Engineer: The target is FliS, a flagellar export chaperone from Domibacillus. Its site spans several helices and a connecting loop, and the binder is an 80-residue miniprotein.

Target sequence: MNRKQAREMYVQNAIATASPVEMASLLLQESIKCMKKAKVSMEGSNRFEQNLHLKRAQQCIMEIVPFLNEKTKEGQSVSIVYRRINAMLVEANVKSDLVLIDEAERMVSSLYQAWQDSRKPQ

Starting binder: DRERDELADRLLAVAARLEAVERRRREDPDDDDDDEDRLIEELIEVLVEIAPGGNDLIFPDDGSPATRRAFRRVARLLRR

A model of the two together, with the target as the first chain:
Amino acid sequence: MNRKQAREMYVQNAIATASPVEMASLLLQESIKCMKKAKVSMEGSNRFEQNLHLKRAQQCIMEIVPFLNEKTKEGQSVSIVYRRINAMLVEANVKSDLVLIDEAERMVSSLYQAWQDSRKPQ
Amino acid sequence: DRERDELADRLLAVAARLEAVERRRREDPDDDDDDEDRLIEELIEVLVEIAPGGNDLIFPDDGSPATRRAFRRVARLLRR
């Protein structure tokens, strides 16, 4: 089994058992990876790779929004946060702004940890 | 309990302030929006404290066909 096939099997198994919060966690984890790659690309002045990684990070974040509970203030508030993070990534890409990516990554990481903690029984 | 009620009250207060910021920007587009970033950070802090035990309020698991389509879309996105 090659690396691509192993990743596909891992993702398919995660999807088959995932709850919505687990799906959101997977998307945030991927978004964080993409933001780190975008920072490396930006430091190396590689605009093509910078744009590729930031657009994927944005896509991962915005794919979470349809899973949110639109009927609660909690779900609406999470949606607001993700939309703001997306706007920050758009601006970071246009301006090649490392500080905006760092801030967006910090916000995503905080939500990622919160979702991990919400899965644990208390 | 009292802590959950206080968190819910903070969430509503932050959301109301964000709505007011957006309204002011529609009325005066030159208005400074530095308050928006601070309010977003406060919103995140409240959500982090709500998340334990608040999972269903944020992420309903309704098993709908729309949710399943979204899961398949996410699977395709993550295969890279």

How do they fit together?

Analyst: Every structure and outcome here is a computed prediction, with no binding measured. The binder's first two helices lie along the target around Ser77, Val81 and Met107. A binder loop then sets Phe59 among target Pro20, Val21, Ala24, Phe67, Leu68 and Trp115, and helix 3 covers target Met23, Leu27 and Phe67. Each trial swaps binder residues in the baseline, the best design so far.

Engineer: What does L47K/F59Y do?

Analyst: It ranks far worse, with no reliable placement of the binder. Binder Leu47 lies against target Ser77 and Val78, and Phe59 fills a largely nonpolar pocket. Burying a charge or a hydroxyl in these places is plausibly costly, though the trial cannot separate the two.

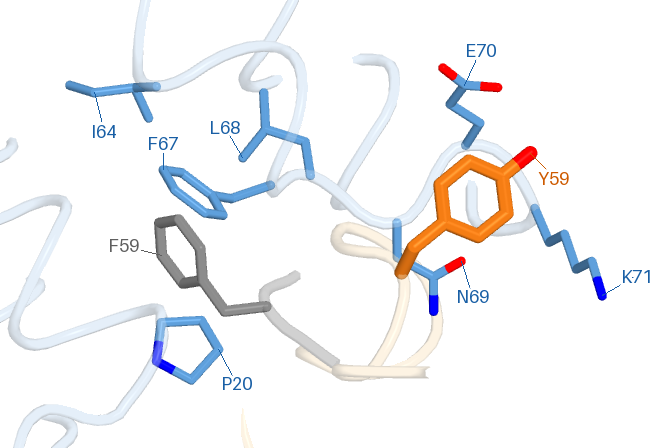
F59Y overlaid on the earlier pose, with the old side chain gray, the new one orange and target residues, including Pro20, Phe67 and Leu68, blue. Dashes in these pictures mark polar contacts in a single prediction; the text counts only contacts that most of the models share.

Engineer: And L57N/F59V?

Analyst: That is predicted to be strongly deleterious, leaving the pose uncertain. Binder Leu57 rests on target Glu74 and makes a backbone hydrogen bond to target Thr72. Asparagine offers less nonpolar surface there, and valine probably underfills the phenylalanine's pocket.

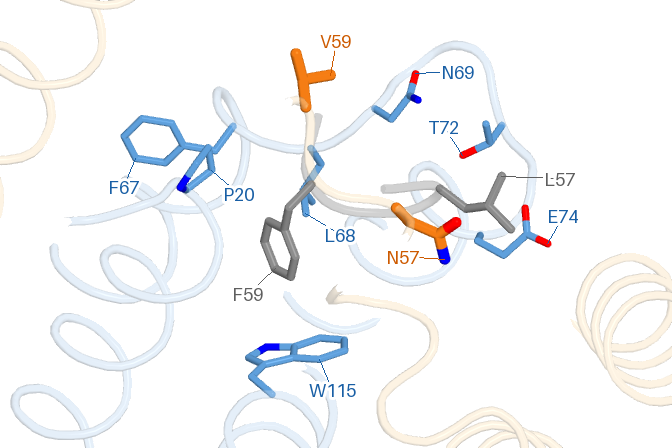
L57N/F59V on the earlier pose, near target Phe67, Thr72, Glu74 and Trp115.

Engineer: How about I58S/R79Y?

Analyst: It ranks far worse, and no dependable complex emerges. Binder Ile58 contacts target Glu74, Val78 and Trp115, whereas binder Arg79 only grazes target Gln12. Losing that packing to a small, polar serine is the likelier cause.

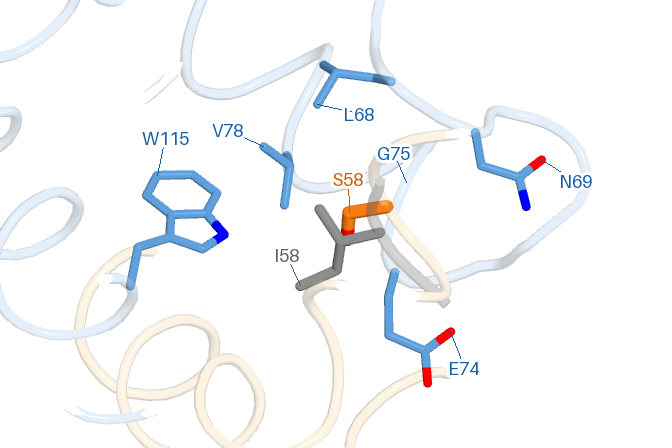
I58S beside target Glu74, Val78 and Trp115.

Engineer: What happens with E41P/A51L?

Analyst: It ranks worse, with an unresolved pose, so the start remains the baseline. Proline removes binder Glu41's salt bridge to target Arg106 and may distort helix 2. Leucine may crowd target Ala114 and Trp115, where binder Ala51 sits.

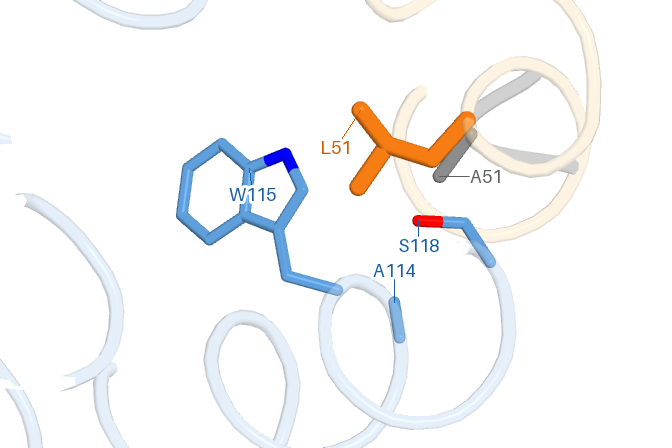
A51L beside target Ala114, Trp115 and Ser118.

Engineer: And A15V/F71L?

Analyst: This ranks better and becomes the baseline. Binder Val15 brushes target Ser77, where alanine has no steady contact. Binder Leu71 keeps target Met23 and Phe67 but gives up the ring's contacts with Ala18, Ser19 and Pro20. These contacts don't clearly explain the gain.

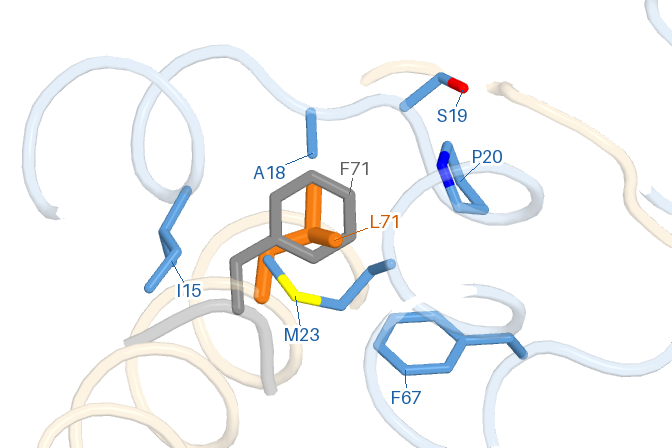
F71L among target Ala18, Pro20, Met23 and Phe67.

Engineer: What about L57H/L71F?

Analyst: The pair is predicted to be deleterious and is dropped. Binder His57 keeps leucine's contacts with target Thr72 and Glu74, while Phe71 regains target Ala18 and Pro20. Touching more of the target evidently need not help, and either swap could be responsible.

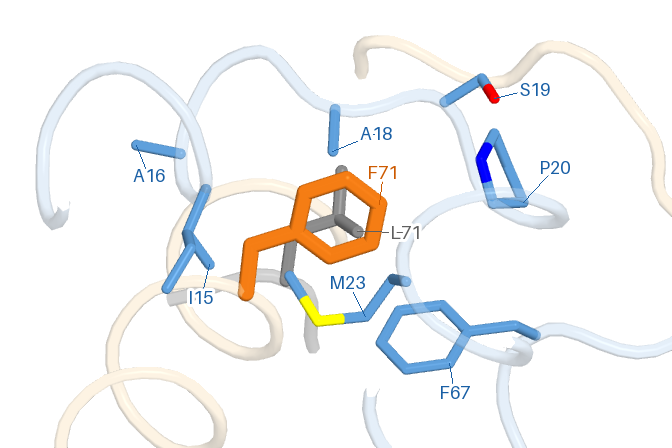
L71F near target Ala18, Pro20, Met23 and Phe67.

Engineer: How does V48A/I58L fare?

Analyst: It ranks better, and both swaps carry forward. Binder Ala48 largely withdraws from target Ala114. Binder Leu58 loses target Val78 but keeps Glu74, Trp115 and the backbone pairing with Asn69, which also gains a backbone hydrogen bond from binder Asp56. The loop may settle more comfortably, through either swap.

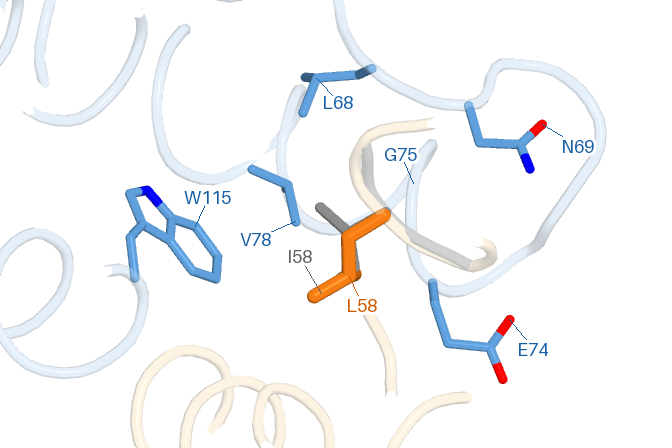
I58L beside target Asn69, Glu74, Val78 and Trp115.

Engineer: And A48F/F59L/A70I?

Analyst: That ranks worse. Binder Phe48 reaches target Leu111, Ala114 and Trp115, and Ile70 stays on target Phe67. However, binder Leu59 abandons most of the pocket, touching only target Phe67 and Asn69. Added packing elsewhere apparently fails to make up for the vacancy.

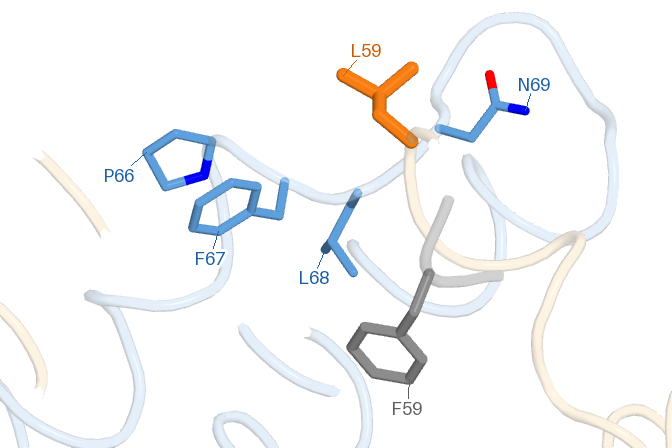
F59L near target Phe67 and Asn69, with the old binder overlaid on the new pose.

Engineer: What does L71E/L78V give?

Analyst: A far worse ranking, without a trustworthy pose. Binder Leu71 covers target Met23 and Phe67, and Leu78 meets target Leu26, Leu27 and Glu30. Either the new charge or the shorter valine, which also suits helices less, could unsettle helix 3.

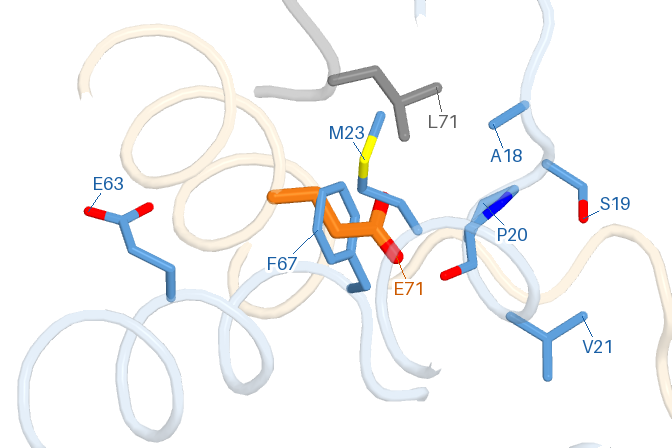
L71E on the earlier pose, near target Met23 and Phe67.

Engineer: And I44F/L78V?

Analyst: It too is predicted to be strongly deleterious, with the binder's position unclear. Binder Ile44 fits between target Val81, Met107 and Leu111, where a ring may be too bulky. L78V is shared with the previous trial, which makes it suspect without isolating it.

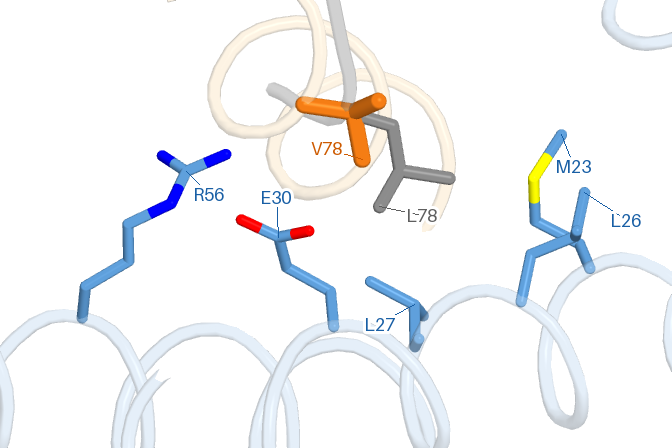
L78V on the earlier pose, near target Leu26, Leu27 and Glu30.

Engineer: How about D37N/N55L/L71E?

Analyst: This is predicted to be beneficial, and all three enter the baseline. Binder Asp37 forms a salt bridge with target Arg84 but sits near the like-charged Glu103. Neutral Asn37 hydrogen-bonds to both, plausibly relieving repulsion. Binder Leu55 settles against target Val21 and Ser118, which asparagine only skims. Binder Glu71 retains target Met23 and Phe67, so glutamate can be tolerated there, casting further suspicion on L78V.

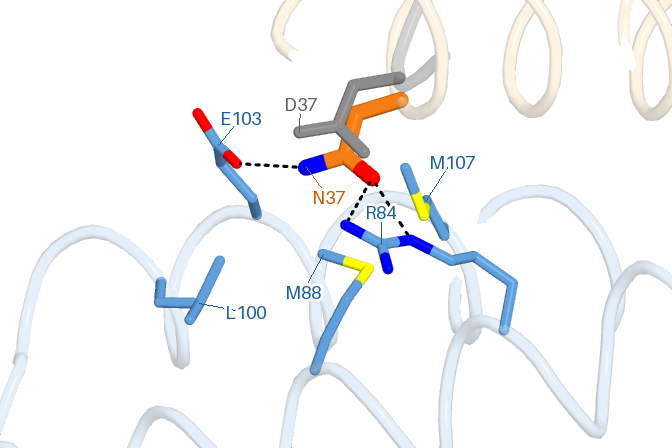
D37N among target Arg84, Met88, Glu103 and Met107.

Engineer: What about E41P/A70F?

Analyst: It ranks far worse. Binder Phe70 extends beyond target Phe67 to Met23, Leu27, Glu63 and Ile64. Meanwhile, binder Pro41 cannot bridge to target Arg106, and binder Asn37 loses its hydrogen bond to target Arg84. Helix disruption would fit both proline trials, though the added ring may contribute.

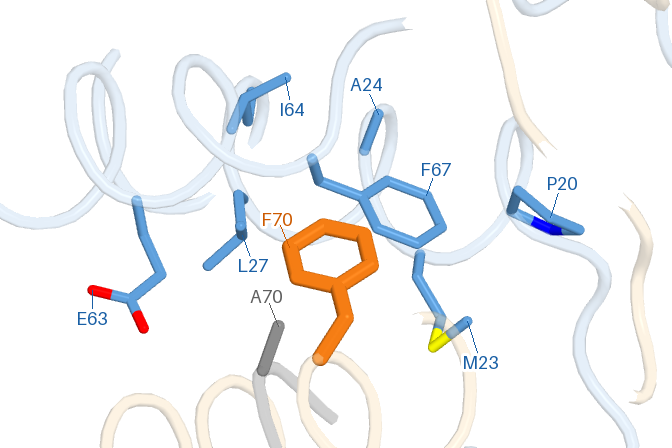
A70F among target Met23, Leu27, Glu63 and Phe67.

Engineer: And L12F/E71F?

Analyst: The prediction is neutral, so the baseline stands. Binder Phe12 lies on target Lys73 just as leucine does. Binder Phe71 adds target Ala18, Ser19 and Pro20, but again that wider reach brings no evident benefit.

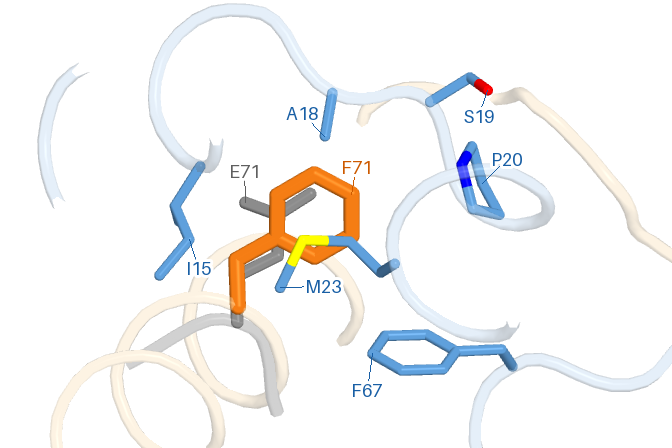
E71F beside target Ala18, Ser19, Pro20 and Met23.

Engineer: What does P52T/R79W do?

Analyst: It ranks about the same and is not kept. Binder position 52 only brushes target Ser118 either way. Binder Trp79 preserves arginine's packing against target Glu8 and Val11 while losing its hydrogen bond to Gln12. Both positions seem fairly permissive.

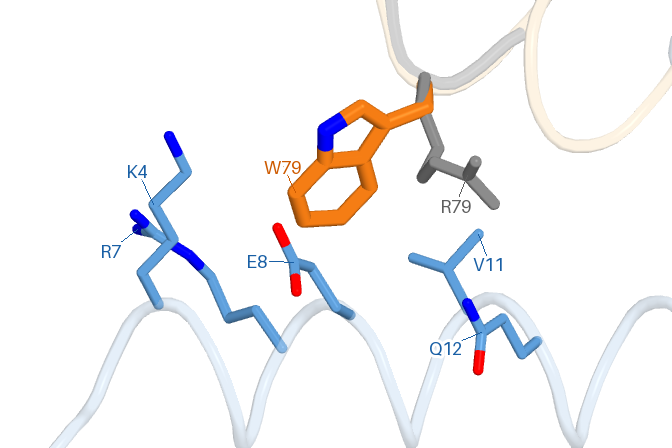
R79W near target Glu8, Val11 and Gln12.

Engineer: And L12F/F59W?

Analyst: That ranks far worse. Binder Trp59 picks up target Met23 and Leu27 but loses Val21, Leu68 and Trp115. Binder Leu57 loses backbone hydrogen bonds to target Thr72 and Gly75, and Phe12 leaves target Lys73. Since L12F also appears in a neutral trial, the likelier explanation is that the larger ring displaces the loop.

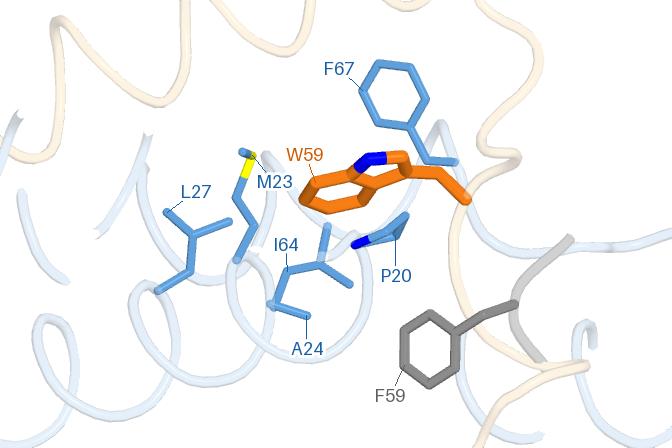
F59W near target Met23, Leu27 and Phe67, with the old binder overlaid on the new pose.

Engineer: How does E41T/P60H fare?

Analyst: It ranks better and becomes the baseline. Binder Pro60 rests on target Leu68 and Asn69, whereas His60 hydrogen-bonds to the backbones of target Pro66 and Phe67 and lies against Phe67. Unlike proline, histidine has hydrogen bond donors, which may help here. Binder Thr41 only grazes target Met107 and gives up the Arg106 salt bridge, so that bridge appears dispensable.

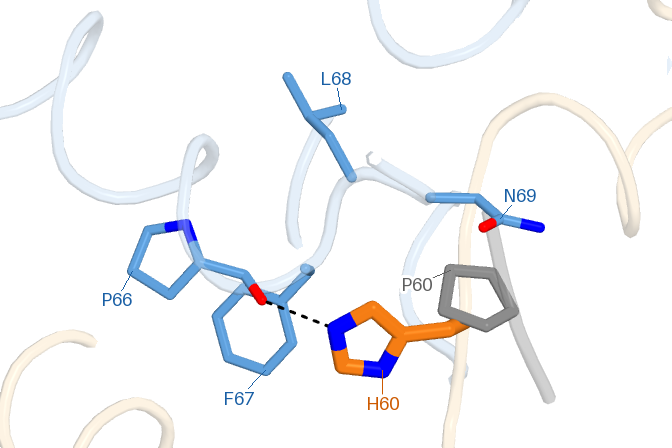
P60H alongside target Pro66, Phe67, Leu68 and Asn69.

Engineer: What about R68L/V74A?

Analyst: It is predicted to be neutral, leaving the baseline unchanged. Binder position 68 has no consistent target contact with either side chain. Binder Ala74 still reaches target Leu27 as valine does, which may be why trimming it matters little.

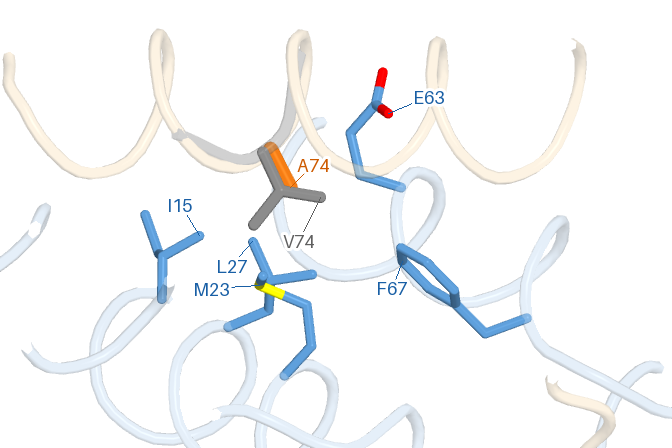
V74A near target Met23, Leu27 and Phe67.

Engineer: And A51Q/A75K?

Analyst: The pair ranks far worse. Binder Gln51 loses alanine's contact with target Trp115, while Lys75 stays against target Ile15. Limited room at binder position 51 would fit both the glutamine and leucine results, though a charge beside the nonpolar isoleucine could also hurt.

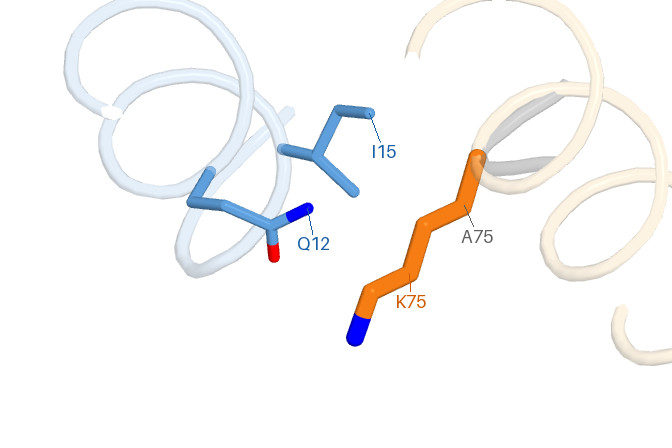
A75K beside target Gln12 and Ile15.

Engineer: What happens with L11V/I40M/F59V?

Analyst: It is predicted to be strongly deleterious, and no convincing pose remains. In the baseline, binder Leu11 meets target Lys73, Glu74 and Ser77, and Ile40 meets target Val81, Arg84 and Met107. Valine may again underfill the pocket of binder Phe59, but all three swaps alter the interface.

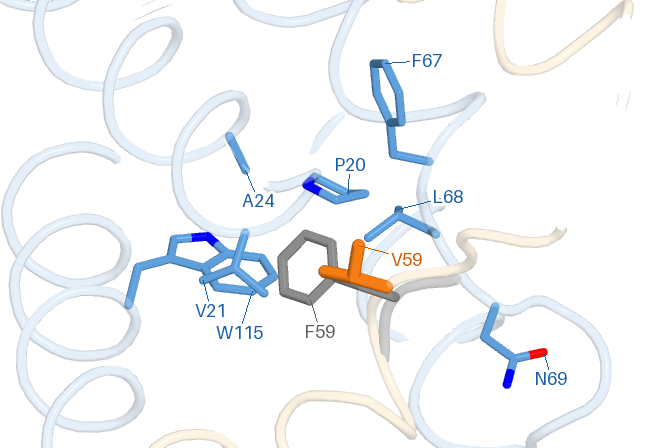
F59V among target Pro20, Val21, Ala24 and Trp115.

Engineer: Which design is best overall?

Analyst: The baseline left by E41T/P60H, which ranks far better than the start and has a confidently predicted interface. Relative to the start, it carries A15V/D37N/E41T/V48A/N55L/I58L/P60H/F71E.

Final binder: DRERDELADRLLAVVARLEAVERRRREDPDDDDDDENRLITELIEVLAEIAPGGLDLLFHDDGSPATRRAERRVARLLRR

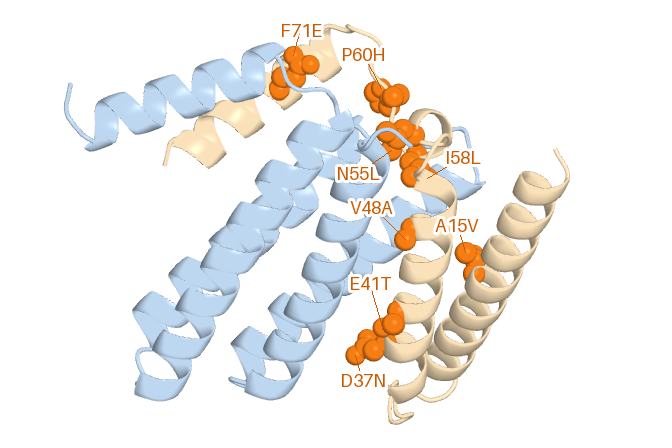
The whole final complex, with the target pale blue, the binder pale orange and side chains that differ from the start as orange spheres.

Engineer: What does this target want from a binder?

Analyst: No swap appears alone, so each preference is an inference. The predictions favor a binder loop with phenylalanine at 59, seated among target Pro20, Val21, Ala24, Leu68 and Trp115. Every trial replacing it, whether with something smaller, larger or more polar, ranks lower. Around it, they favor leucines at 55, 57 and 58 and histidine at 60, with backbone hydrogen bonds along the target from Pro66 to Gly75.

On the binder's helices, they favor aliphatic packing from Leu11, Ile40, Ile44, Leu47 and Leu78, a small Ala51 against target Trp115, and a neutral, hydrogen-bonding Asn37 between target Arg84 and Glu103. Binder positions 52, 68, 71, 74 and 79 appear more forgiving. The predictions argue against proline within helix 2, shortening binder Leu78, putting charged or small polar residues at 47 or 58, and adding bulk merely to touch more of the target.